# Replacements in a nanobody against a Caballeronia ANTAR domain-containing protein

The target is an ANTAR domain-containing protein from Caballeronia.

Target sequence: MTTNEHELLQGSSTDHRIADCHRMIEAQSERLAKAIFSGADPTQARVVLYCLKGSLSALEASKAAIALDVRASIHQSLFGTPNKSKTK

Starting nanobody, numbered sequentially along the chain: QVQLQESGGGLVQAGGSLRLSCAASGRVASDIDMAWFRQTPGKEREFVAAILEREGLILYADSVKGRLTISRGNAKNTVSLQMNVLKPDDTAVYYCAAHQVLDGIASVYWGQGTQVTVSS

This is the structural model for those sequences.
Amino acid sequence: MTTNEHELLQGSSTDHRIADCHRMIEAQSERLAKAIFSGADPTQARVVLYCLKGSLSALEASKAAIALDVRASIHQSLFGTPNKSKTK
Amino acid sequence: QVQLQESGGGLVQAGGSLRLSCAASGRVASDIDMAWFRQTPGKEREFVAAILEREGLILYADSVKGRLTISRGNAKNTVSLQMNVLKPDDTAVYYCAAHQVLDGIASVYWGQGTQVTVSS
């Protein structure tokens, strides 16, 4: 597996985690809204929501870093020497 | 004390649109949270959409995403629900709700509801 293929597979895994995190944020946002409008204490629901949003931000940053590495690897393959000896 | 007045309900054909409005009056905080819930006979009241001013969040139930849009009206104490591509399953009484914290006291208020009927 080349470095470029490895990075693409990491990007696909990160996309699945991002999608899962979005679903969890949506479910938790609904729980928060229900707690607020039922008169319940929203503190715990709010904390969980903010933690999930932090996780999403970290995943999005990781995806952006992977995309940048893939662009660099493609540029190297197109304009540099063949990269067969760098395979690990 | 806050009073909520809903308007804009009615009968519409499937695929059609309606715009609901809710105005809050009385002792209204600048950071009042406002939401729409709906209820069909024999079911629990279900969440539709909210603007949570204190959290800076706009939220939607999965069943309405992409079709319904909550927004502030021209006046700060007003919220609207734009309802597009309506389905018979959207038939319900739609309730406006508000939540605020004044003088350290959290209070929740409900409107009387407005009927939305979507014919097939």

All structures and binding outcomes here are computer predictions, not measurements.

## Design 1: D33Y and L52I

The D33Y/L52I mutant is predicted to bind less avidly than the parent sequence, meaning the best design so far, here the starting nanobody. In the parent, binder Asp33 in CDR1 only grazes target Ile36 and Phe37, while binder Leu52 in CDR2 rests against the hydrophobic patch they form with Leu32. The mutant cannot be placed reliably on the target. A bulky tyrosine or a differently branched isoleucine might spoil the fit, but their effects cannot be separated.

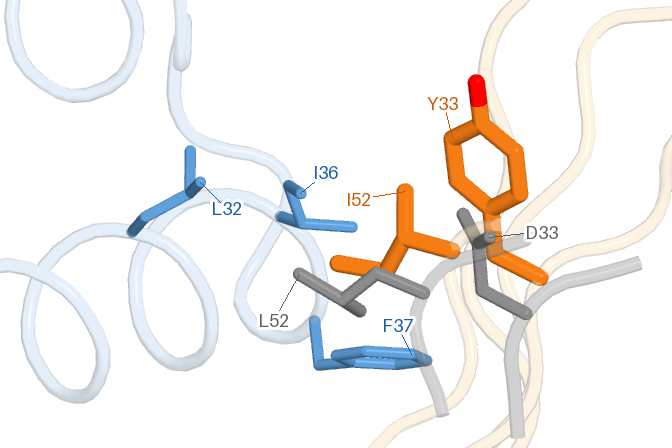
Binder replacements D33Y and L52I near target Leu32, Ile36 and Phe37, with old side chains gray, new ones orange and target residues blue. Dashes in these pictures mark polar contacts in a single prediction; a bond that most other predictions lack is treated as absent in the text.

## Design 2: D33K

The predicted affinity with D33K trails that of the parent sequence. The lysine lies against target Ile36, which the aspartate hardly reaches, so added contact alone is not enough. One possible cost is the reversal of charge, since this face of the target carries the positive Arg46.

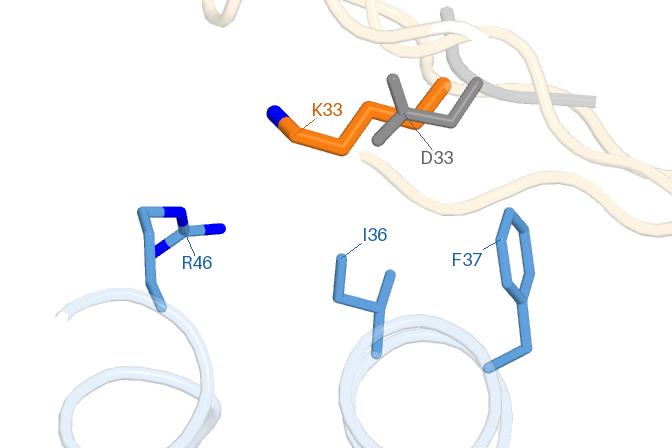
Binder D33K with target Ile36, Phe37 and Arg46.

## Design 3: D33P and L52F

Per the model, binding after D33P and L52F moves sharply downward from the parent sequence. No dependable arrangement emerges to show what becomes of binder Leu52's contacts with target Leu32, Ile36 and Phe37. Proline restricts the CDR1 backbone and phenylalanine needs more room than leucine, so either could be responsible.

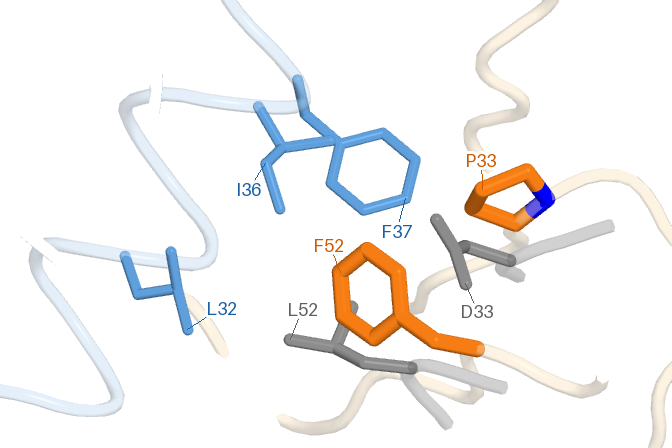
Binder D33P and L52F with target Leu32, Ile36 and Phe37.

## Design 4: H99F

The short version for H99F: much worse predicted binding than the parent sequence. Binder His99 in CDR3 sits against target Ile36 and Phe37, and with phenylalanine there the model finds no convincing complex. Although those neighbors are hydrophobic, the position may depend on histidine's smaller ring or its polar nitrogens.

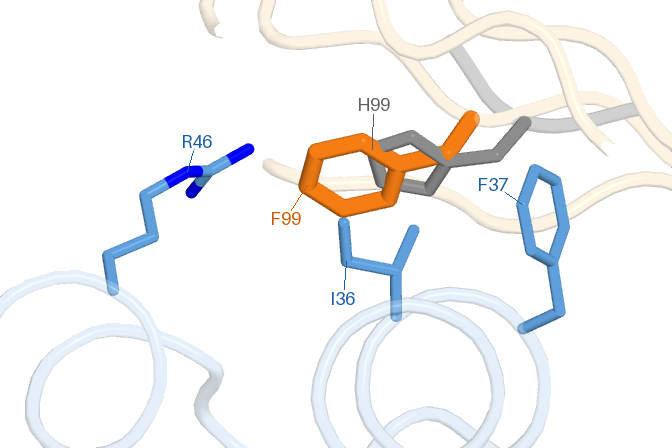
Binder H99F with target Ile36, Phe37 and Arg46.

## Design 5: L57M

Adding L57M to the parent sequence is expected to leave binding about the same. Binder Leu57 in CDR2 skims target Leu49 and Lys53, whereas the flexible methionine settles against Leu49. Binder Glu55 also gains a hydrogen bond to target Tyr50, and binder Asp62 comes against target Glu26, a like charge. These contacts bring no clear net benefit, and the replacement is not kept.

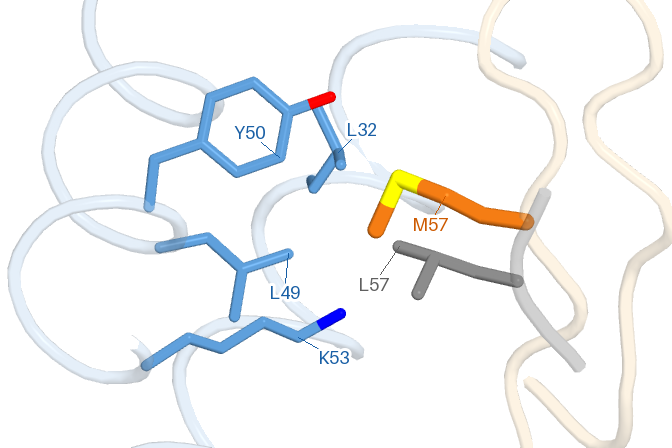
Binder L57M with target Leu32, Leu49, Tyr50 and Lys53.

## Design 6: A35V and L59F

The A35V/L59F mutant is predicted to bind far less avidly than the parent sequence. In the parent, binder Ala35 in CDR1 touches target Phe37, and binder Leu59 in CDR2 touches target Ser29. Both replacements add bulk where the proteins already meet, so crowding is plausible, although the mutant's placement is too uncertain to confirm it.

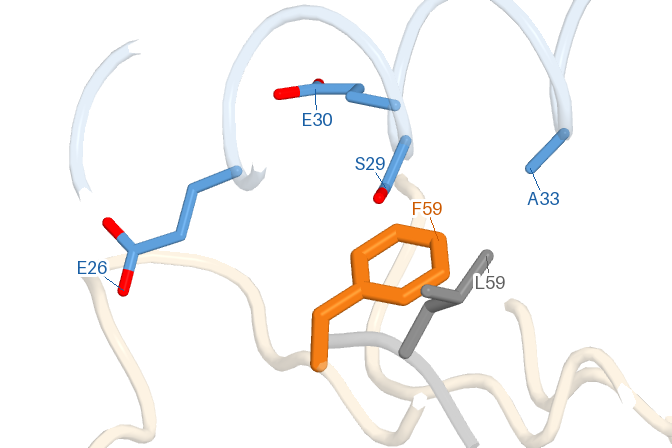
Binder L59F with target Glu26, Ser29, Glu30 and Ala33.

## Design 7: A35G and A97P

The computed affinity with A35G and A97P roughly equals that of the parent sequence. Without its methyl group, binder position 35 nearly loses target Phe37, while proline at CDR3 position 97 keeps the contact that alanine makes with that ring. Binder Asp33 and Ala50 also close in on it, perhaps making up the difference. Neither replacement is carried forward.

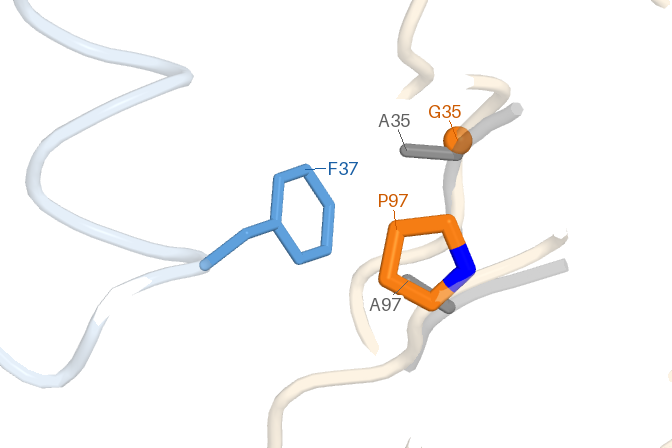
Binder A35G and A97P with target Phe37.

## Design 8: A35P and E55Y

The modelled outcome of A35P with E55Y is a large loss of binding relative to the parent sequence. In the parent, binder Glu55 in CDR2 leans on target Leu32 and forms a salt bridge with target Arg46. Tyrosine cannot supply that charge, and proline at binder position 35 may distort the strand facing target Phe37. With no trustworthy structure of the mutant complex, both explanations remain guesses.

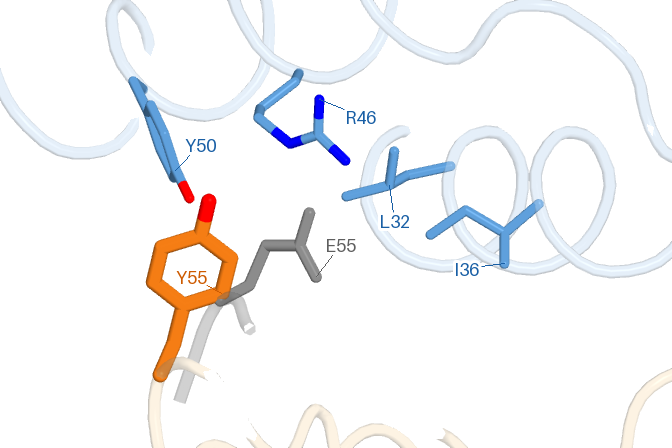
Binder E55Y, laid onto the parent's pose, with target Leu32, Ile36, Arg46 and Tyr50.

## Design 9: E55D and L57E

Per the model, binding after E55D and L57E moves upward from the parent sequence. The shorter binder Asp55 keeps the salt bridge to target Arg46, fits against Arg46 and Tyr50, and hydrogen bonds to the tyrosine. Binder Glu57 replaces a loosely engaged leucine, touching target Tyr50 and forming a salt bridge with target Lys53.

Two acidic side chains now meet two basic ones, which plausibly explains the gain, though neither replacement is tested alone. Both enter the parent sequence.

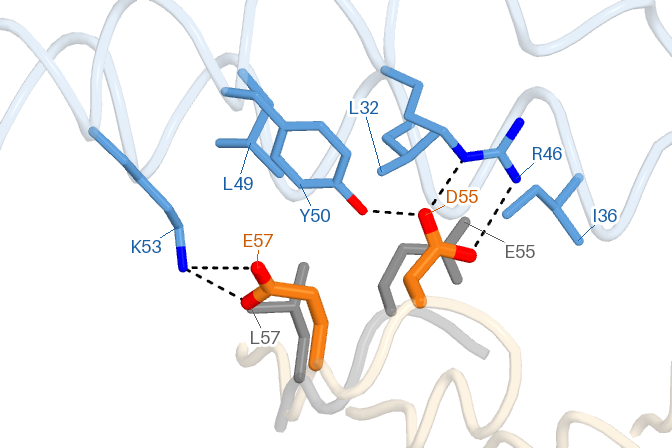
Binder E55D and L57E with target Leu32, Ile36, Arg46, Leu49, Tyr50 and Lys53.

## Design 10: E57R

The short version for E57R: worse predicted binding than the new parent sequence. Binder position 57 gives up its contact with target Tyr50 and its salt bridge with target Lys53, and instead puts a positive charge beside that lysine. Given that methionine makes little difference relative to leucine, this suggests that charge is what counts here. Glu57 stays.

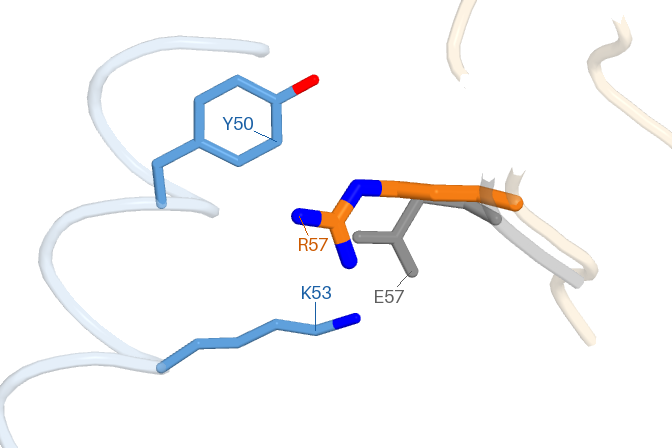
Binder E57R with target Tyr50 and Lys53.

## Design 11: L59V

Adding L59V to the parent sequence is expected to make binding tighter. Where leucine contacts target Ser29, the compact valine meets both Ser29 and Glu30. Binder Leu52 trades target Phe37 for Ala33, and binder Asp62 in the framework no longer sits near the like charge of target Glu26. The smaller side chain may let the nanobody seat more comfortably on the helix. Val59 is carried forward.

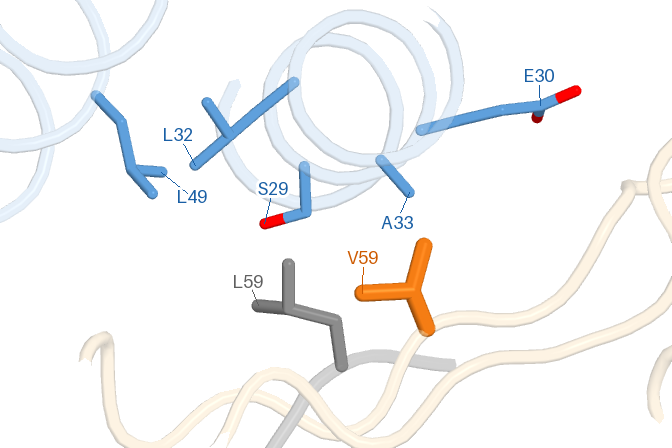
Binder L59V with target Ser29, Glu30, Leu32, Ala33 and Leu49.

## Design 12: R54H and V59F

The R54H/V59F mutant is predicted to bind far less avidly than the parent sequence. Histidine at CDR2 position 54 removes an arginine from beside target Arg46 but makes little contact itself. Binder Phe59 keeps target Ser29, loses Glu30 and reaches Leu32 and Leu49. Meanwhile binder Leu52 shifts back from target Ala33 to Phe37, and binder Asp62 again approaches target Glu26.

Both designs containing Phe59 fare very poorly, which makes its bulk the likelier cause, although each has a second replacement.

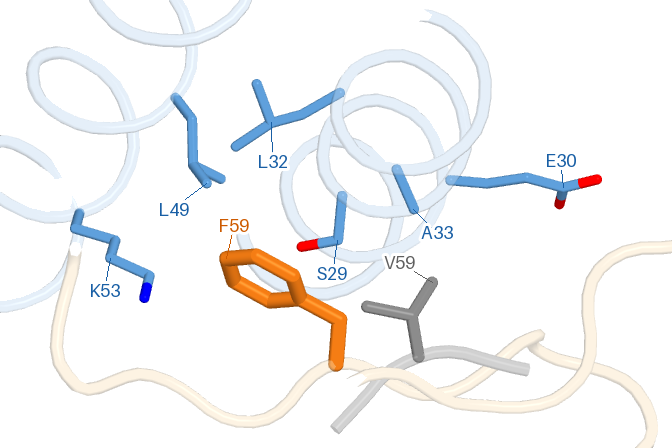
Binder V59F with target Ser29, Glu30, Leu32, Ala33, Leu49 and Lys53.

## Design 13: R54S and A98D

The predicted affinity with R54S and A98D about matches that of the parent sequence. Binder Ser54 removes the like-charge pairing with target Arg46, and binder Asp98 in CDR3 stays at the fringe of target Phe37, as alanine does. Binder Asp33 gains contact with that ring, to no evident advantage. The parent sequence is unchanged.

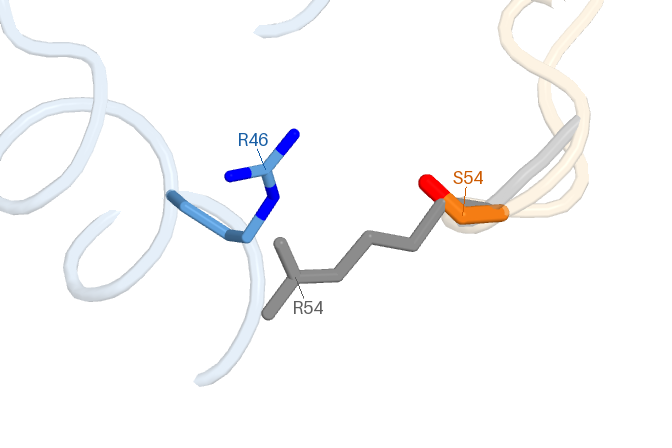
Binder R54S with target Arg46.

## Design 14: A98S

The modelled outcome of A98S is essentially no change in binding from the parent sequence. Alanine and serine both only brush target Phe37, as does aspartate, so this side chain probably contributes little to the interface. Ala98 is retained.

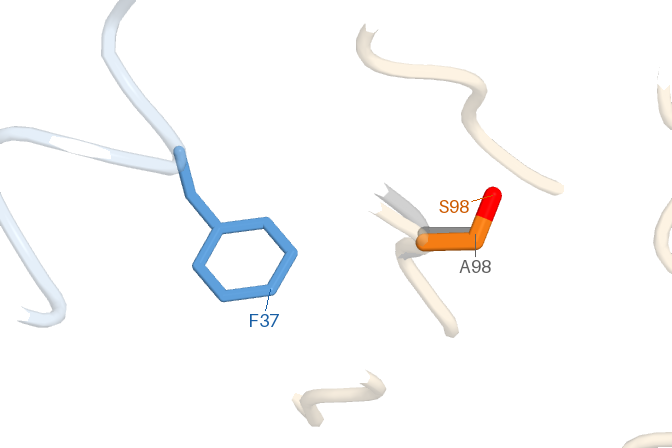
Binder A98S with target Phe37.

## Design 15: D33I

Per the model, binding after D33I drops far below that of the parent sequence. Isoleucine engages target Phe37 more closely than aspartate does, but binder Leu52 loses target Ile36, and binder Asp55 loses both its packing and its salt bridge with target Arg46. A local hydrophobic gain seems to come at the expense of CDR2. Since lysine also does worse, the small acidic residue appears to suit position 33.

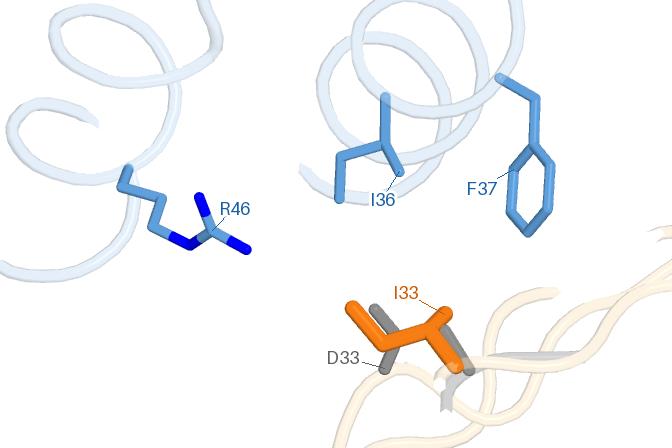
Binder D33I with target Ile36, Phe37 and Arg46.

## Design 16: R54F and H99T

The short version for R54F with H99T: worse predicted binding than the parent sequence. Binder Phe54 lies against target Arg46 in place of a repelling charge, binder Thr99 still touches target Ile36 and Phe37, and binder Asp33 gains contact with the latter. These contacts do not explain the loss. The H99F result casts suspicion on removing the histidine, but Phe54 cannot be ruled out.

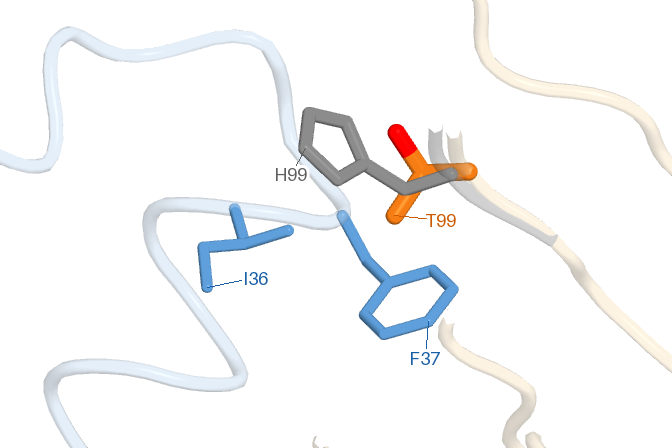
Binder H99T with target Ile36 and Phe37.

## Design 17: R54E

Adding R54E to the parent sequence is expected to make little difference to binding. The like charge beside target Arg46 disappears, but the glutamate forms no salt bridge and only just reaches target Tyr50. The original repulsion is probably cheap, and Arg54 stays.

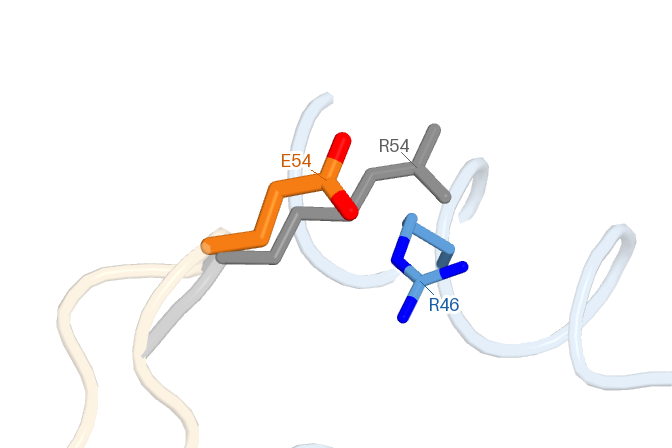
Binder R54E with target Arg46.

## Design 18: M34W and A97G

The M34W/A97G mutant is predicted to bind more avidly than the parent sequence. Binder position 34 in CDR1 has only marginal contact with target Phe37 as either methionine or tryptophan, and Gly97 gives up most of alanine's contact with that ring. Elsewhere, binder Asp33, Asp55 and Glu57 gain packing against target Phe37, Tyr50 and Ser29 respectively, while binder Leu52 loses target Ile36.

The benefit therefore looks indirect, perhaps a reshaping of the loops, and cannot be assigned to either replacement alone. Both are kept.

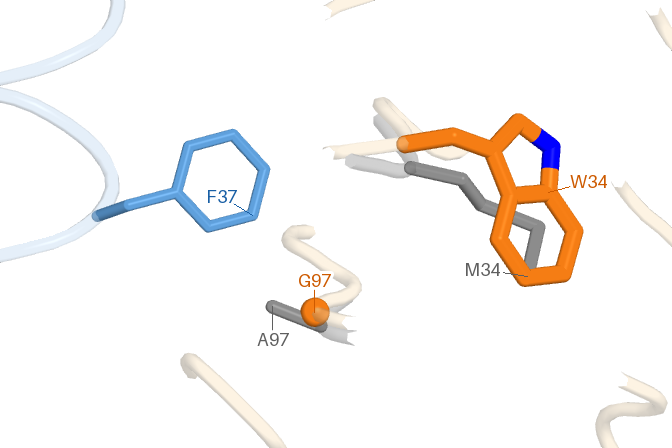
Binder M34W and A97G with target Phe37.

## The resulting nanobody

Design 18 is the best overall, carrying M34W, E55D, L57E, L59V and A97G. It is predicted to bind far better than the starting nanobody, and its interface is modelled with confidence.

Final sequence: QVQLQESGGGLVQAGGSLRLSCAASGRVASDIDWAWFRQTPGKEREFVAAILERDGEIVYADSVKGRLTISRGNAKNTVSLQMNVLKPDDTAVYYCGAHQVLDGIASVYWGQGTQVTVSS

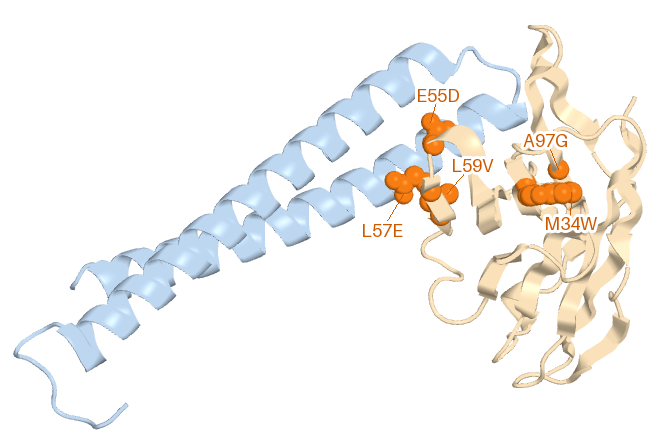
The whole final complex, with the target pale blue, the binder pale orange and the side chains that differ from the start as orange spheres.

## What this target wants from a binder

The predictions favor a close fit around target Phe37, supplied by binder Asp33, Ala35, His99 and Val108 together with the binder's own framework Phe37 and Trp110. Single replacements support keeping aspartate at 33 and histidine at 99, while paired ones suggest a small residue at 35. Trp34 and Gly97 are favored as a pair, despite little direct contact.

They also favor acidic CDR2 side chains, with binder Asp55 meeting target Arg46 and Tyr50, and binder Glu57 meeting target Lys53. A compact valine at binder position 59 suits target Ser29 and Glu30, and binder Leu52 covers target Leu32 and Ala33. In the binder's framework, Phe47 lies on target Glu30, Ala33 and Lys34, and Lys65 pairs with target Glu26, though neither position is varied here.

The predictions argue against a positive charge at binder position 57, lysine or isoleucine at 33, and phenylalanine at 99 and probably 59. Positions 54 and 98 show no gain from the replacements tried. Throughout, matched charge and side chains sized to the available space do better in the model than extra hydrophobic bulk at the contact surface.